User: How does a nanobody grip a surface that mixes greasy helix faces, which favor shedding water, with charged side chains that are costly to bury? The target is 50S ribosomal protein L17 from Candidatus Saccharibacteria.

Target: MHRHGYKGRKFGRETDQRRALLRGLMCSLIKYQAITVTLARAKEMRRGTEKLVTIAKKGGLANRRLLISRLDNLEVADLLMDVIAPQIKRNSGYLRIERTGFRKGDHAEMATISFVDSINLDLKKEAK

Starting nanobody: EVQLVESGGGLVQAGGSLRLSCVASGIIDSNSLMAWYRQPPGNERDWVATIIRDITFYADSVKGRFTVSRDNAKNTLYLQMNSLEPEDTATYYCWDDQTDIWGQGTLVTVSS

This is the structural model for those sequences.
Amino acid sequence: MHRHGYKGRKFGRETDQRRALLRGLMCSLIKYQAITVTLARAKEMRRGTEKLVTIAKKGGLANRRLLISRLDNLEVADLLMDVIAPQIKRNSGYLRIERTGFRKGDHAEMATISFVDSINLDLKKEAK
Amino acid sequence: EVQLVESGGGLVQAGGSLRLSCVASGIIDSNSLMAWYRQPPGNERDWVATIIRDITFYADSVKGRFTVSRDNAKNTLYLQMNSLEPEDTATYYCWDDQTDIWGQGTLVTVSS
């Protein structure tokens, strides 16, 4: 039985890189409302980000702390909690994915992921 | 047709700094994800840093020492490398996600 590559080597740079990439992509989507990535990344981001939107819509300090932990970005977590989530009228399906073609190098399918609702990021200024 | 050309590599002593540039010729979406990778001699290509708009993130081995930035007016991606160590010795490549195009690379050698 070969145990060399079994348990102790399953966590490495690639797993940490994938987690960091996903978190960065979700932060970018929240901050900029739309981004274009590979279709596979868009689908993964949609699942993660929609969970975060649901958390943000519930509100409260515990949910804010959870968003900050998940995004590792206070500014983006506060933006989602205080500005974006209050403007989302839908109960589900907060994000849409629109296929945009194939990139040249490896011909991976690309897609734009975006919020379905129109979000005004400047409402925080106006409310005061 | 997009081409990426890295520059700014060279020989530097440990503790030193370098700034790499990656100039894009052709049309690159200003919102595209771009990244720096490096390939140490005799090893596989490793991820270094990524930028999408103003969101940046880094491999743990370079966090706090390297800074990726982008100047869309100059169509240029930068990597500021501070506190360089011998293990940072590698050929550095830039990459554009939307096209999957790589630059030719620029060699960085950090001597002890």
């Amino acid at each position: 039985m070969h145990r060399h590559g079994y348990k102790g080597r399953k966590f490495g740079r690639e797993t940490d890189q994938r987690r960091a990439l996903l978190r960065g992509l979700m932060c970018s989507l929240i901050k900029y409302q739309a981004i274009t990535v590979t279709l596979a990344r868009a689908k993964e981001m949609r699942r993660g980000t929609e969970k975060l939107v649901t958390i943000a819509k519930k509100g409260g300090l515990a949910n804010r702390r959870l968003l900050i932990s998940r995004l590792d970005n206070l500014e983006v977590a506060d933006l989602l909690m205080d500005v974006i989530a209050p403007q989302i009228k839908r109960n589900s399906g907060y994000l849409r994915i629109e296929r945009t073609g194939f990139r040249k190098g490896d011909h991976a399918e690309m897609a734009t992921i975006s919020f379905v609702d129109s979000i005004n990021l400047d409402l925080k200024k106006e409310a005061k | 047709e997009v081409q990426l050309v890295e520059s700014g590599g060279g020989l530097v002593q440990a503790g030193g700094s370098l700034r790499l540039s990656c100039v894009a010729s052709g049309i690159i979406d200003s919102n595209s994800l771009m990244a720096w990778y490096r390939q140490p001699p005799g090893n596989e290509r490793d991820w270094v840093a990524t930028i999408i708009r103003d969101i940046t993130f880094y491999a743990d081995s370079v966090k706090g020492r390297f800074t990726v930035s982008r100047d869309n007016a100059k169509n240029t991606l930068y990597l500021q490398m501070n506190s360089l160590e011998p293990e940072d010795t590698a050929t550095y490549y830039c990459w554009d996600d939307q096209t999957d195009i790589w630059g030719q690379g620029t060699l960085v050698t950090v001597s002890s």

Model: It has to match both shape and charge. Every binding effect described here, like every structure, comes from calculation rather than measurement. Each mutant is compared with the parent, the best design so far, and numbering runs sequentially along each chain, without an antibody scheme.

User: What does L33H/D97N do, in CDR1 and CDR3?

Model: Predicted binding is greatly reduced. The parent's Leu33 grazes target Leu21 and Leu25, while its Asp97 forms salt bridges with target Arg41 and Arg103. Neutral asparagine cannot pair those charges, a plausible cost, but the mutant has no reliable pose to confirm it.

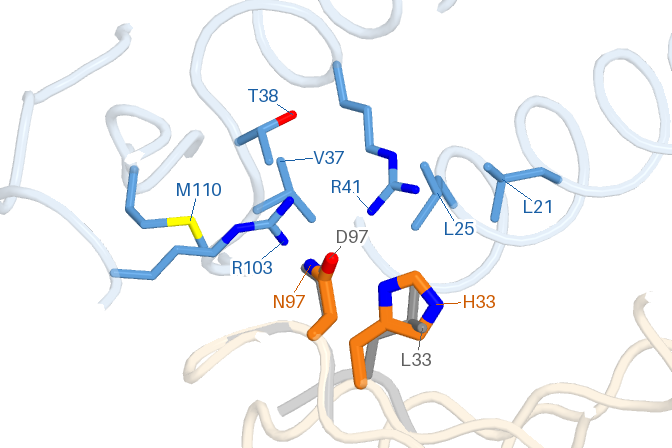
L33H/D97N overlaid on the parent's pose, with old side chains gray, new ones orange, and target residues, including Leu21, Arg41 and Arg103, blue. In every panel, a dashed line is a polar contact in that particular model; some don't hold up in repeat predictions, and the text doesn't count them.

User: And I52V/R53Y, in CDR2?

Model: Predicted binding is improved, making this the parent. Binder Ile52 lies against target Ile35; Val52 instead meets target Gly24 and hydrogen-bonds through its backbone to Ser28. Binder Tyr53 keeps arginine's contact with target Tyr32, adding Ser28, Ile35 and a hydrogen bond to the Thr36 backbone. The broader packing may outweigh binder Asp97 losing target Arg103 as the pose shifts.

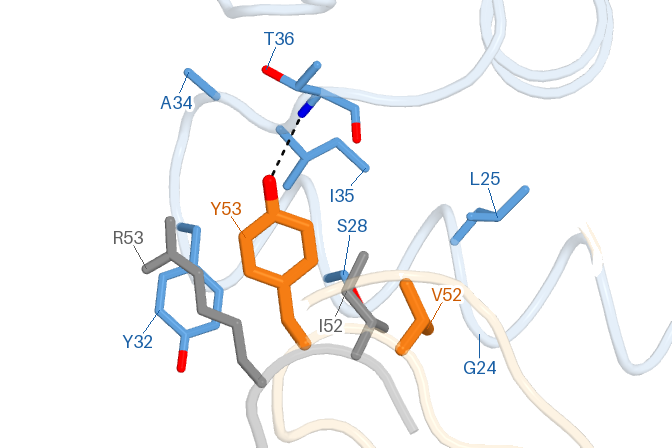
I52V/R53Y near target Gly24, Ser28, Tyr32 and Ile35.

User: What about D29R/L33R, in CDR1?

Model: The calculation strongly disfavors it. The parent's Asp29 has no steady partner, and its Leu33 now rests on target Leu21 and Leu25. The mutant cannot be placed confidently, so contacts do not show which swap is responsible.

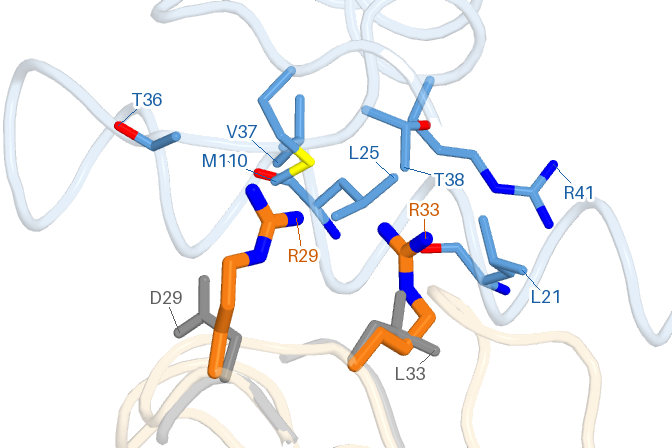
D29R/L33R overlaid on the parent's pose, near target Leu21, Leu25 and Arg41.

User: How does F57L/Q98K fare?

Model: Predicted binding falls sharply. In CDR2, Phe57 lies against target Arg23 and Asp72, whereas leucine only skims Ala20, Leu21 and Gly24. In CDR3, Gln98 sits on target Met110, which lysine hardly reaches. Looser packing at either position could explain the loss.

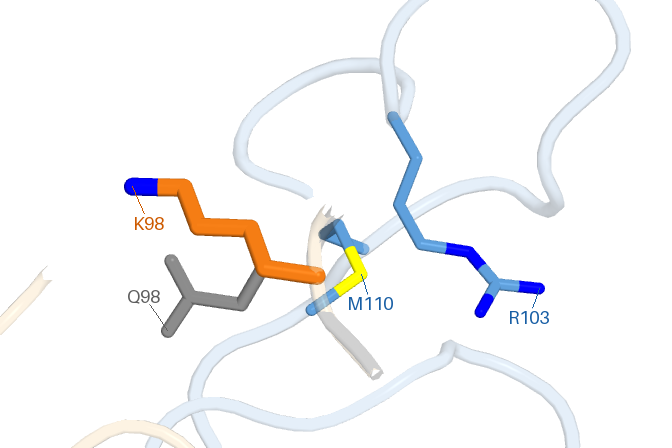
Q98K near target Arg103 and Met110, with the parent overlaid on the mutant's pose.

User: What happens with D29Y/I55Q?

Model: It is heavily disfavored in the calculation, and no dependable pose emerges. Binder Asp29 has no stable contact to lose, but Ile55 in CDR2 covers target Cys27 and Ser28. Polar glutamine may suit that patch poorly, though its effect is not isolated.

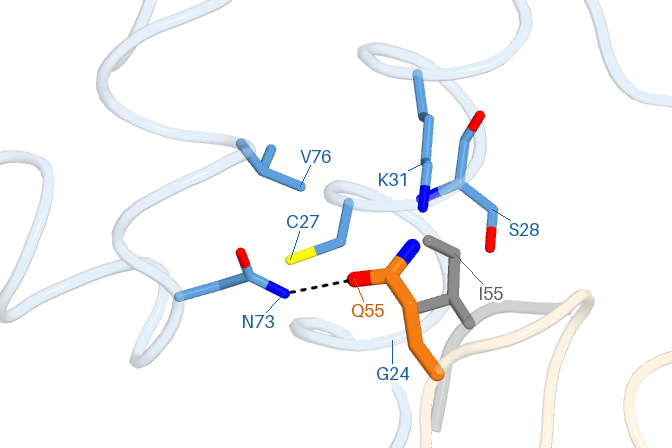
I55Q near target Cys27 and Ser28.

User: And F57V alone?

Model: The calculation favors it, and it becomes the parent. The pose shifts, and binder residue 57 trades target Arg23 and Asp72 for Ala20. A compact hydrophobic side chain may sit more easily against that small helix residue.

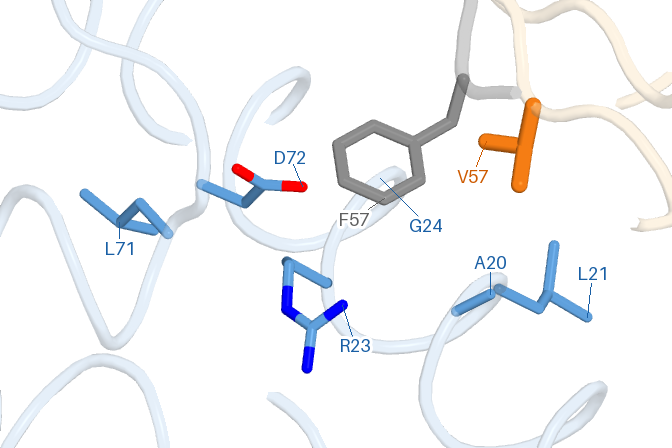
F57V near target Ala20, Arg23 and Asp72.

User: What does D97Q do?

Model: Predicted binding is much reduced. The parent's Asp97 pairs with target Arg41. Glutamine instead touches target Val37 and Met110 and makes hydrogen bonds with Thr36 and Arg103, which apparently cannot replace the salt bridge. Binder Leu33 also loses target Leu25, and binder Asp60 nears the like-charged target Asp16.

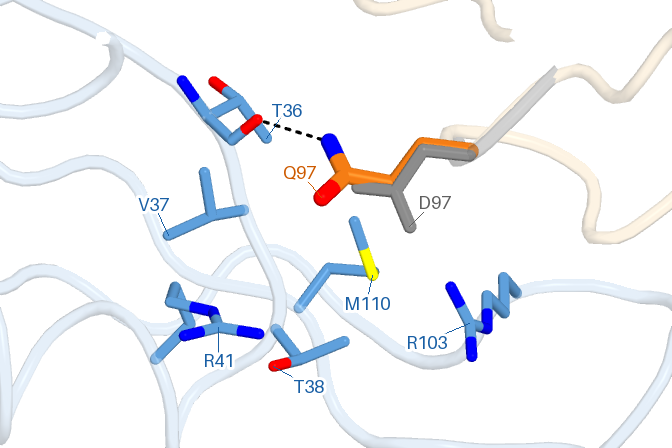
D97Q near target Thr36, Arg41 and Arg103.

User: How about D54K/T99I?

Model: This mutant is strongly disfavored by the calculation. Asp54 in CDR2 forms a salt bridge with target Lys31 and both packs against and hydrogen-bonds to Tyr32. Lysine reverses the charge and merely brushes that tyrosine, the likelier problem. In CDR3, Thr99 has no steady contact, and isoleucine just grazes target Arg103 and Asp106.

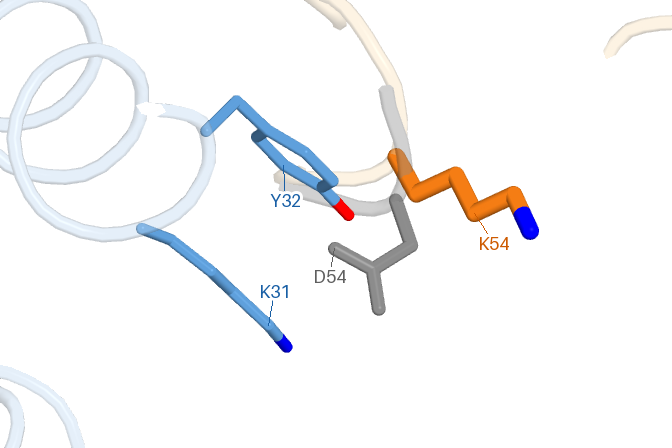
D54K near target Lys31 and Tyr32.

User: And T50V/V52I, in CDR2?

Model: Predicted binding improves, so both swaps carry forward. Binder Val50 meets target Leu21 as threonine does, with a methyl replacing the hydroxyl. Binder Val52 by now rests on target Leu25; isoleucine keeps that contact, adding Gly24 and a backbone hydrogen bond to Ser28. Together they probably give the helix better nonpolar cover.

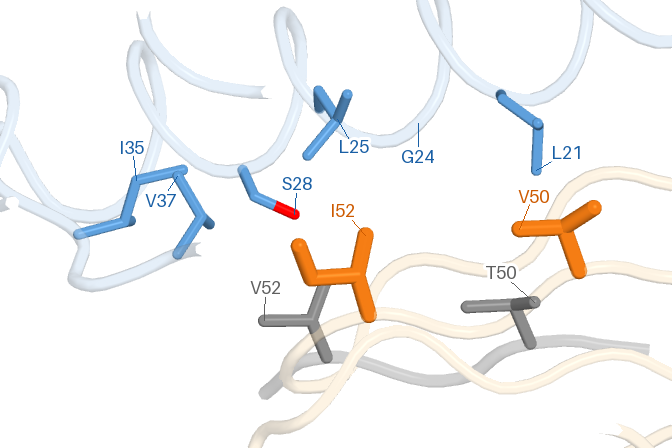
T50V/V52I near target Leu21, Gly24, Leu25 and Ser28.

User: What comes of V50N/V57L?

Model: A large reduction in predicted binding. Binder Asn50 scarcely reaches target Leu21, where valine packs, and binder Leu57 leaves target Ala20 for Arg23 and Gly24. Uncovering that nonpolar stretch may be the cost.

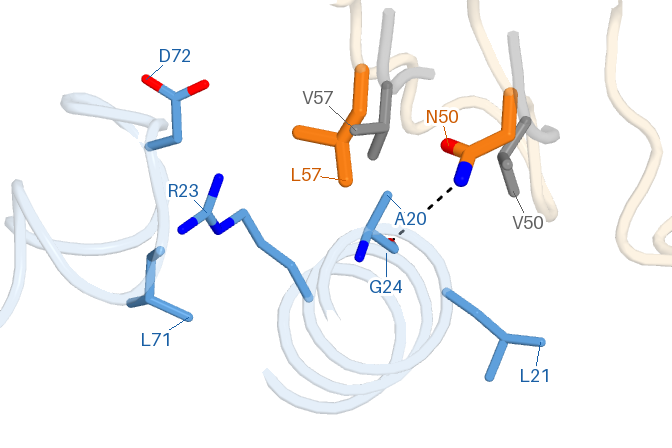
V50N/V57L near target Ala20, Leu21 and Arg23.

User: And V50T/V57H?

Model: Predicted binding is essentially unchanged, and the parent stays. Binder Thr50 loosens its hold on target Leu21, while binder His57 exchanges target Ala20 for Arg23, Cys27, Asp72 and a hydrogen bond to the Leu71 backbone. In the shifted pose, binder Trp95 reaches target Leu21, so gains may offset losses.

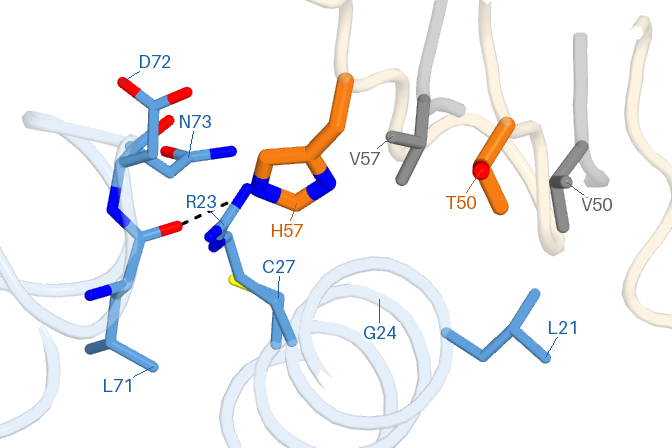
V50T/V57H near target Leu21, Arg23, Leu71 and Asp72.

User: What about Y53R/V57F?

Model: Restoring these starting residues reduces predicted binding greatly. Binder Arg53 keeps target Tyr32 but lacks tyrosine's contacts with Ile35 and Thr36. Binder Phe57 spreads from target Ala20 onto Leu21 and Gly24 as the pose moves, but that wider contact does not rescue the pair.

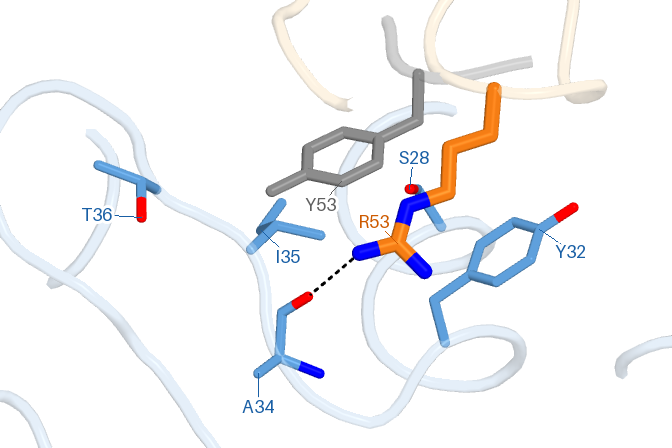
Y53R near target Tyr32, Ile35 and Thr36.

User: How does D54L do?

Model: Predicted binding is reduced. Leucine is close to aspartate in size but loses the salt bridge to target Lys31 and the hydrogen bond to Tyr32, which it only grazes. This suggests the carboxylate itself matters.

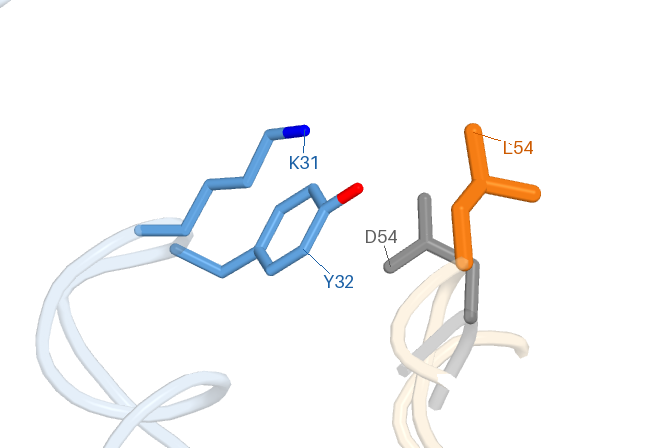
D54L near target Lys31 and Tyr32.

User: And D54W?

Model: The calculation disfavors it strongly. Tryptophan lies against target Tyr32 in an altered pose, but packing seems a poor substitute for aspartate's salt bridge and hydrogen bond.

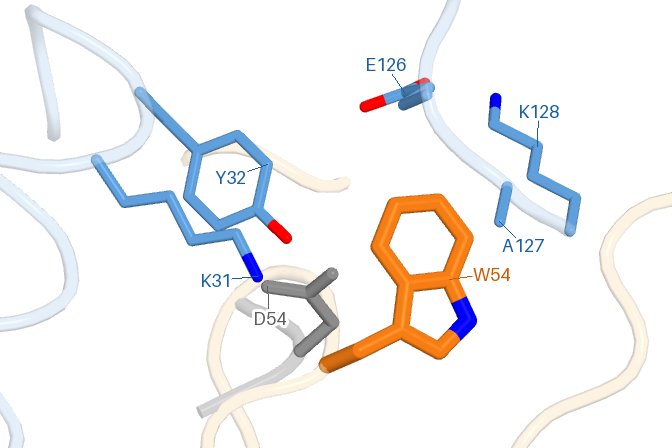
D54W near target Lys31 and Tyr32.

User: What does I52W do?

Model: It lowers predicted binding. Binder Ile52 covers target Gly24 and Leu25, whereas tryptophan lies across Ser28, Tyr32, Ala34 and Ile35. Binder Tyr53 loses target Ile35, so the large ring may compete with its neighbor while abandoning isoleucine's patch.

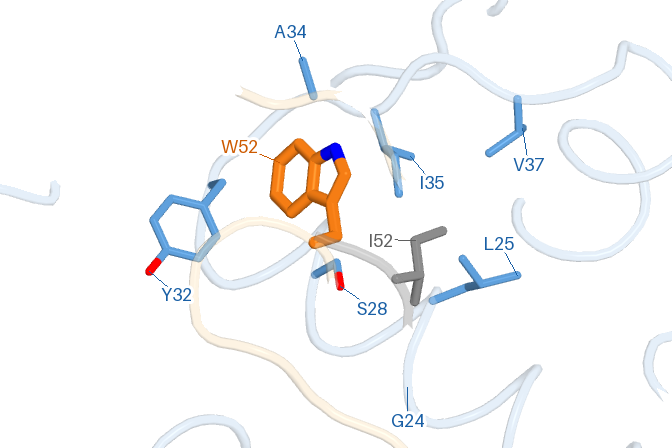
I52W near target Leu25, Ser28, Tyr32 and Ile35.

User: How about L33R/I52Q?

Model: Predicted binding is improved, and this becomes the parent. Binder Gln52 leaves target Gly24 and Leu25, hydrogen-bonding to Ser28 and touching Ile35. Binder residue 33 moves from target Leu21 to Leu25, and framework Trp47 picks up target Leu21 as the pose shifts. Arginine's long aliphatic stem may cover what isoleucine vacates, despite the like charge of target Arg41 nearby. Since L33R is also in a disfavored pair with D29R, context probably matters.

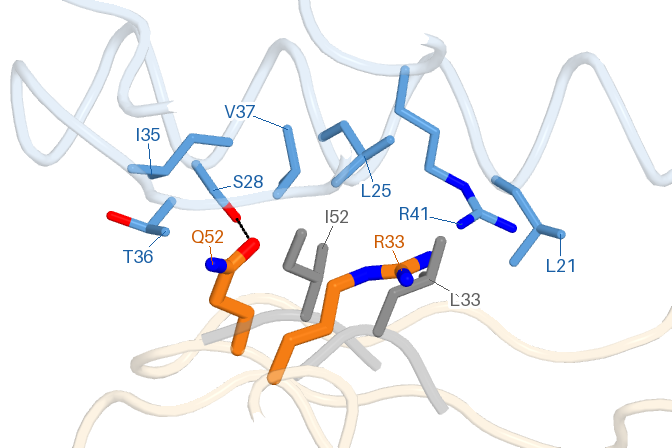
L33R/I52Q near target Leu25, Ser28, Ile35 and Arg41.

User: And Y53R/V57H?

Model: Predicted binding drops steeply. The parent's Tyr53 rests on target Tyr32, and its Val57 on target Ala20 and Leu21. More polar replacements may disturb both patches, but without a trustworthy pose the cause stays open.

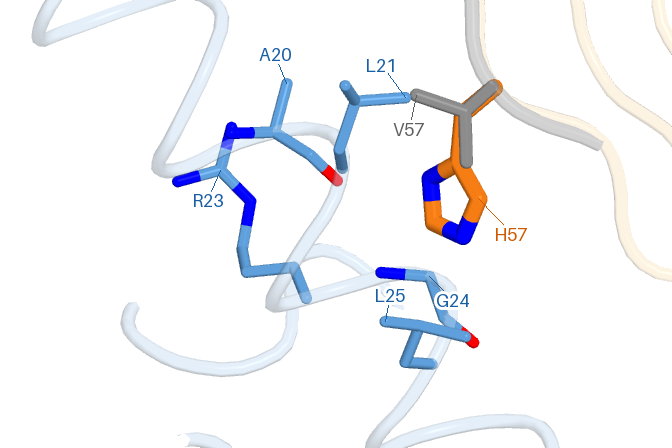
V57H overlaid on the parent's pose, near target Ala20 and Leu21.

User: What about D54S/A59P?

Model: It is greatly disfavored by the calculation, with no convincing pose. Serine cannot reproduce binder Asp54's salt bridge to target Lys31. Binder Ala59 only brushes target Gln17, but proline could distort CDR2, so either swap may contribute.

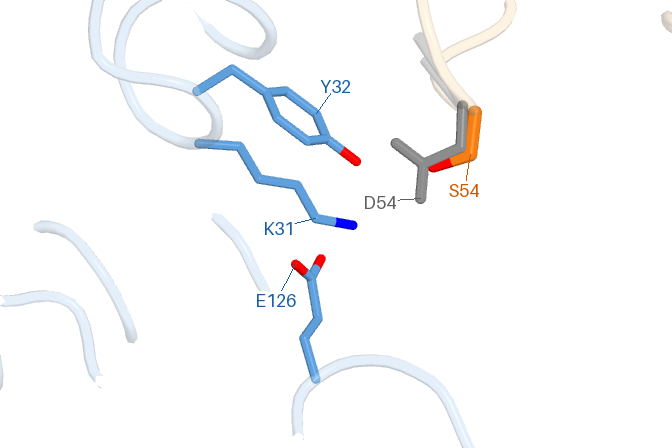
D54S overlaid on the parent's pose, near target Lys31 and Tyr32.

User: Which design is best overall?

Model: The one carrying L33R/T50V/I52Q/R53Y/F57V. Its predicted binding is greatly improved over the start, and its interface is modelled with confidence.

Final nanobody: EVQLVESGGGLVQAGGSLRLSCVASGIIDSNSRMAWYRQPPGNERDWVAVIQYDITVYADSVKGRFTVSRDNAKNTLYLQMNSLEPEDTATYYCWDDQTDIWGQGTLVTVSS

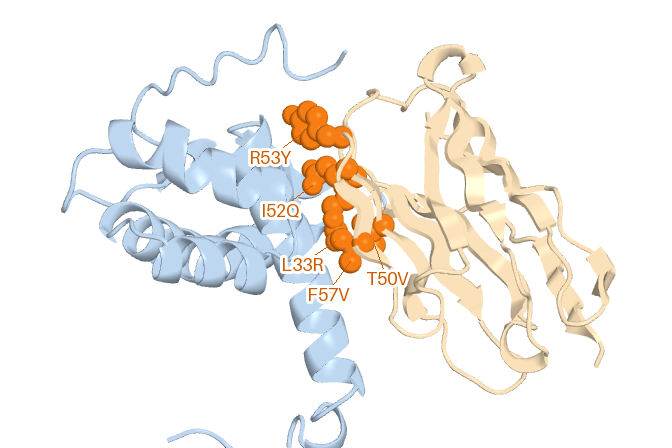
The final complex, with the target pale blue, the binder pale orange and side chains that differ from the start as orange spheres.

User: So what does this target want from a binder?

Model: The predictions favor compact nonpolar packing flanked by acidic residues. Binder Val50 and Val57, with Trp47, cover target Ala20 and Leu21, while binder Ile55 covers target Gly24, Cys27 and Ser28. Aromatic Tyr53 on the binder meets target Tyr32. Binder Asp54 pairs with target Lys31, and binder Asp97 with target Arg41 or, in the final pose, Arg103, whose adjoining loop is held by binder Thr99 and Asp100. Binder Arg33 and Gln52 are favored as a pair, offering a long side chain to target Leu25 and a hydrogen bond to Ser28.

On the binder, the predictions argue against removing the acid at 54 or 97, and against tryptophan at 52 or phenylalanine at 57. Asparagine at 50, arginine at 53 and glutamine at 55 also look unfavorable, though that evidence comes only from paired swaps.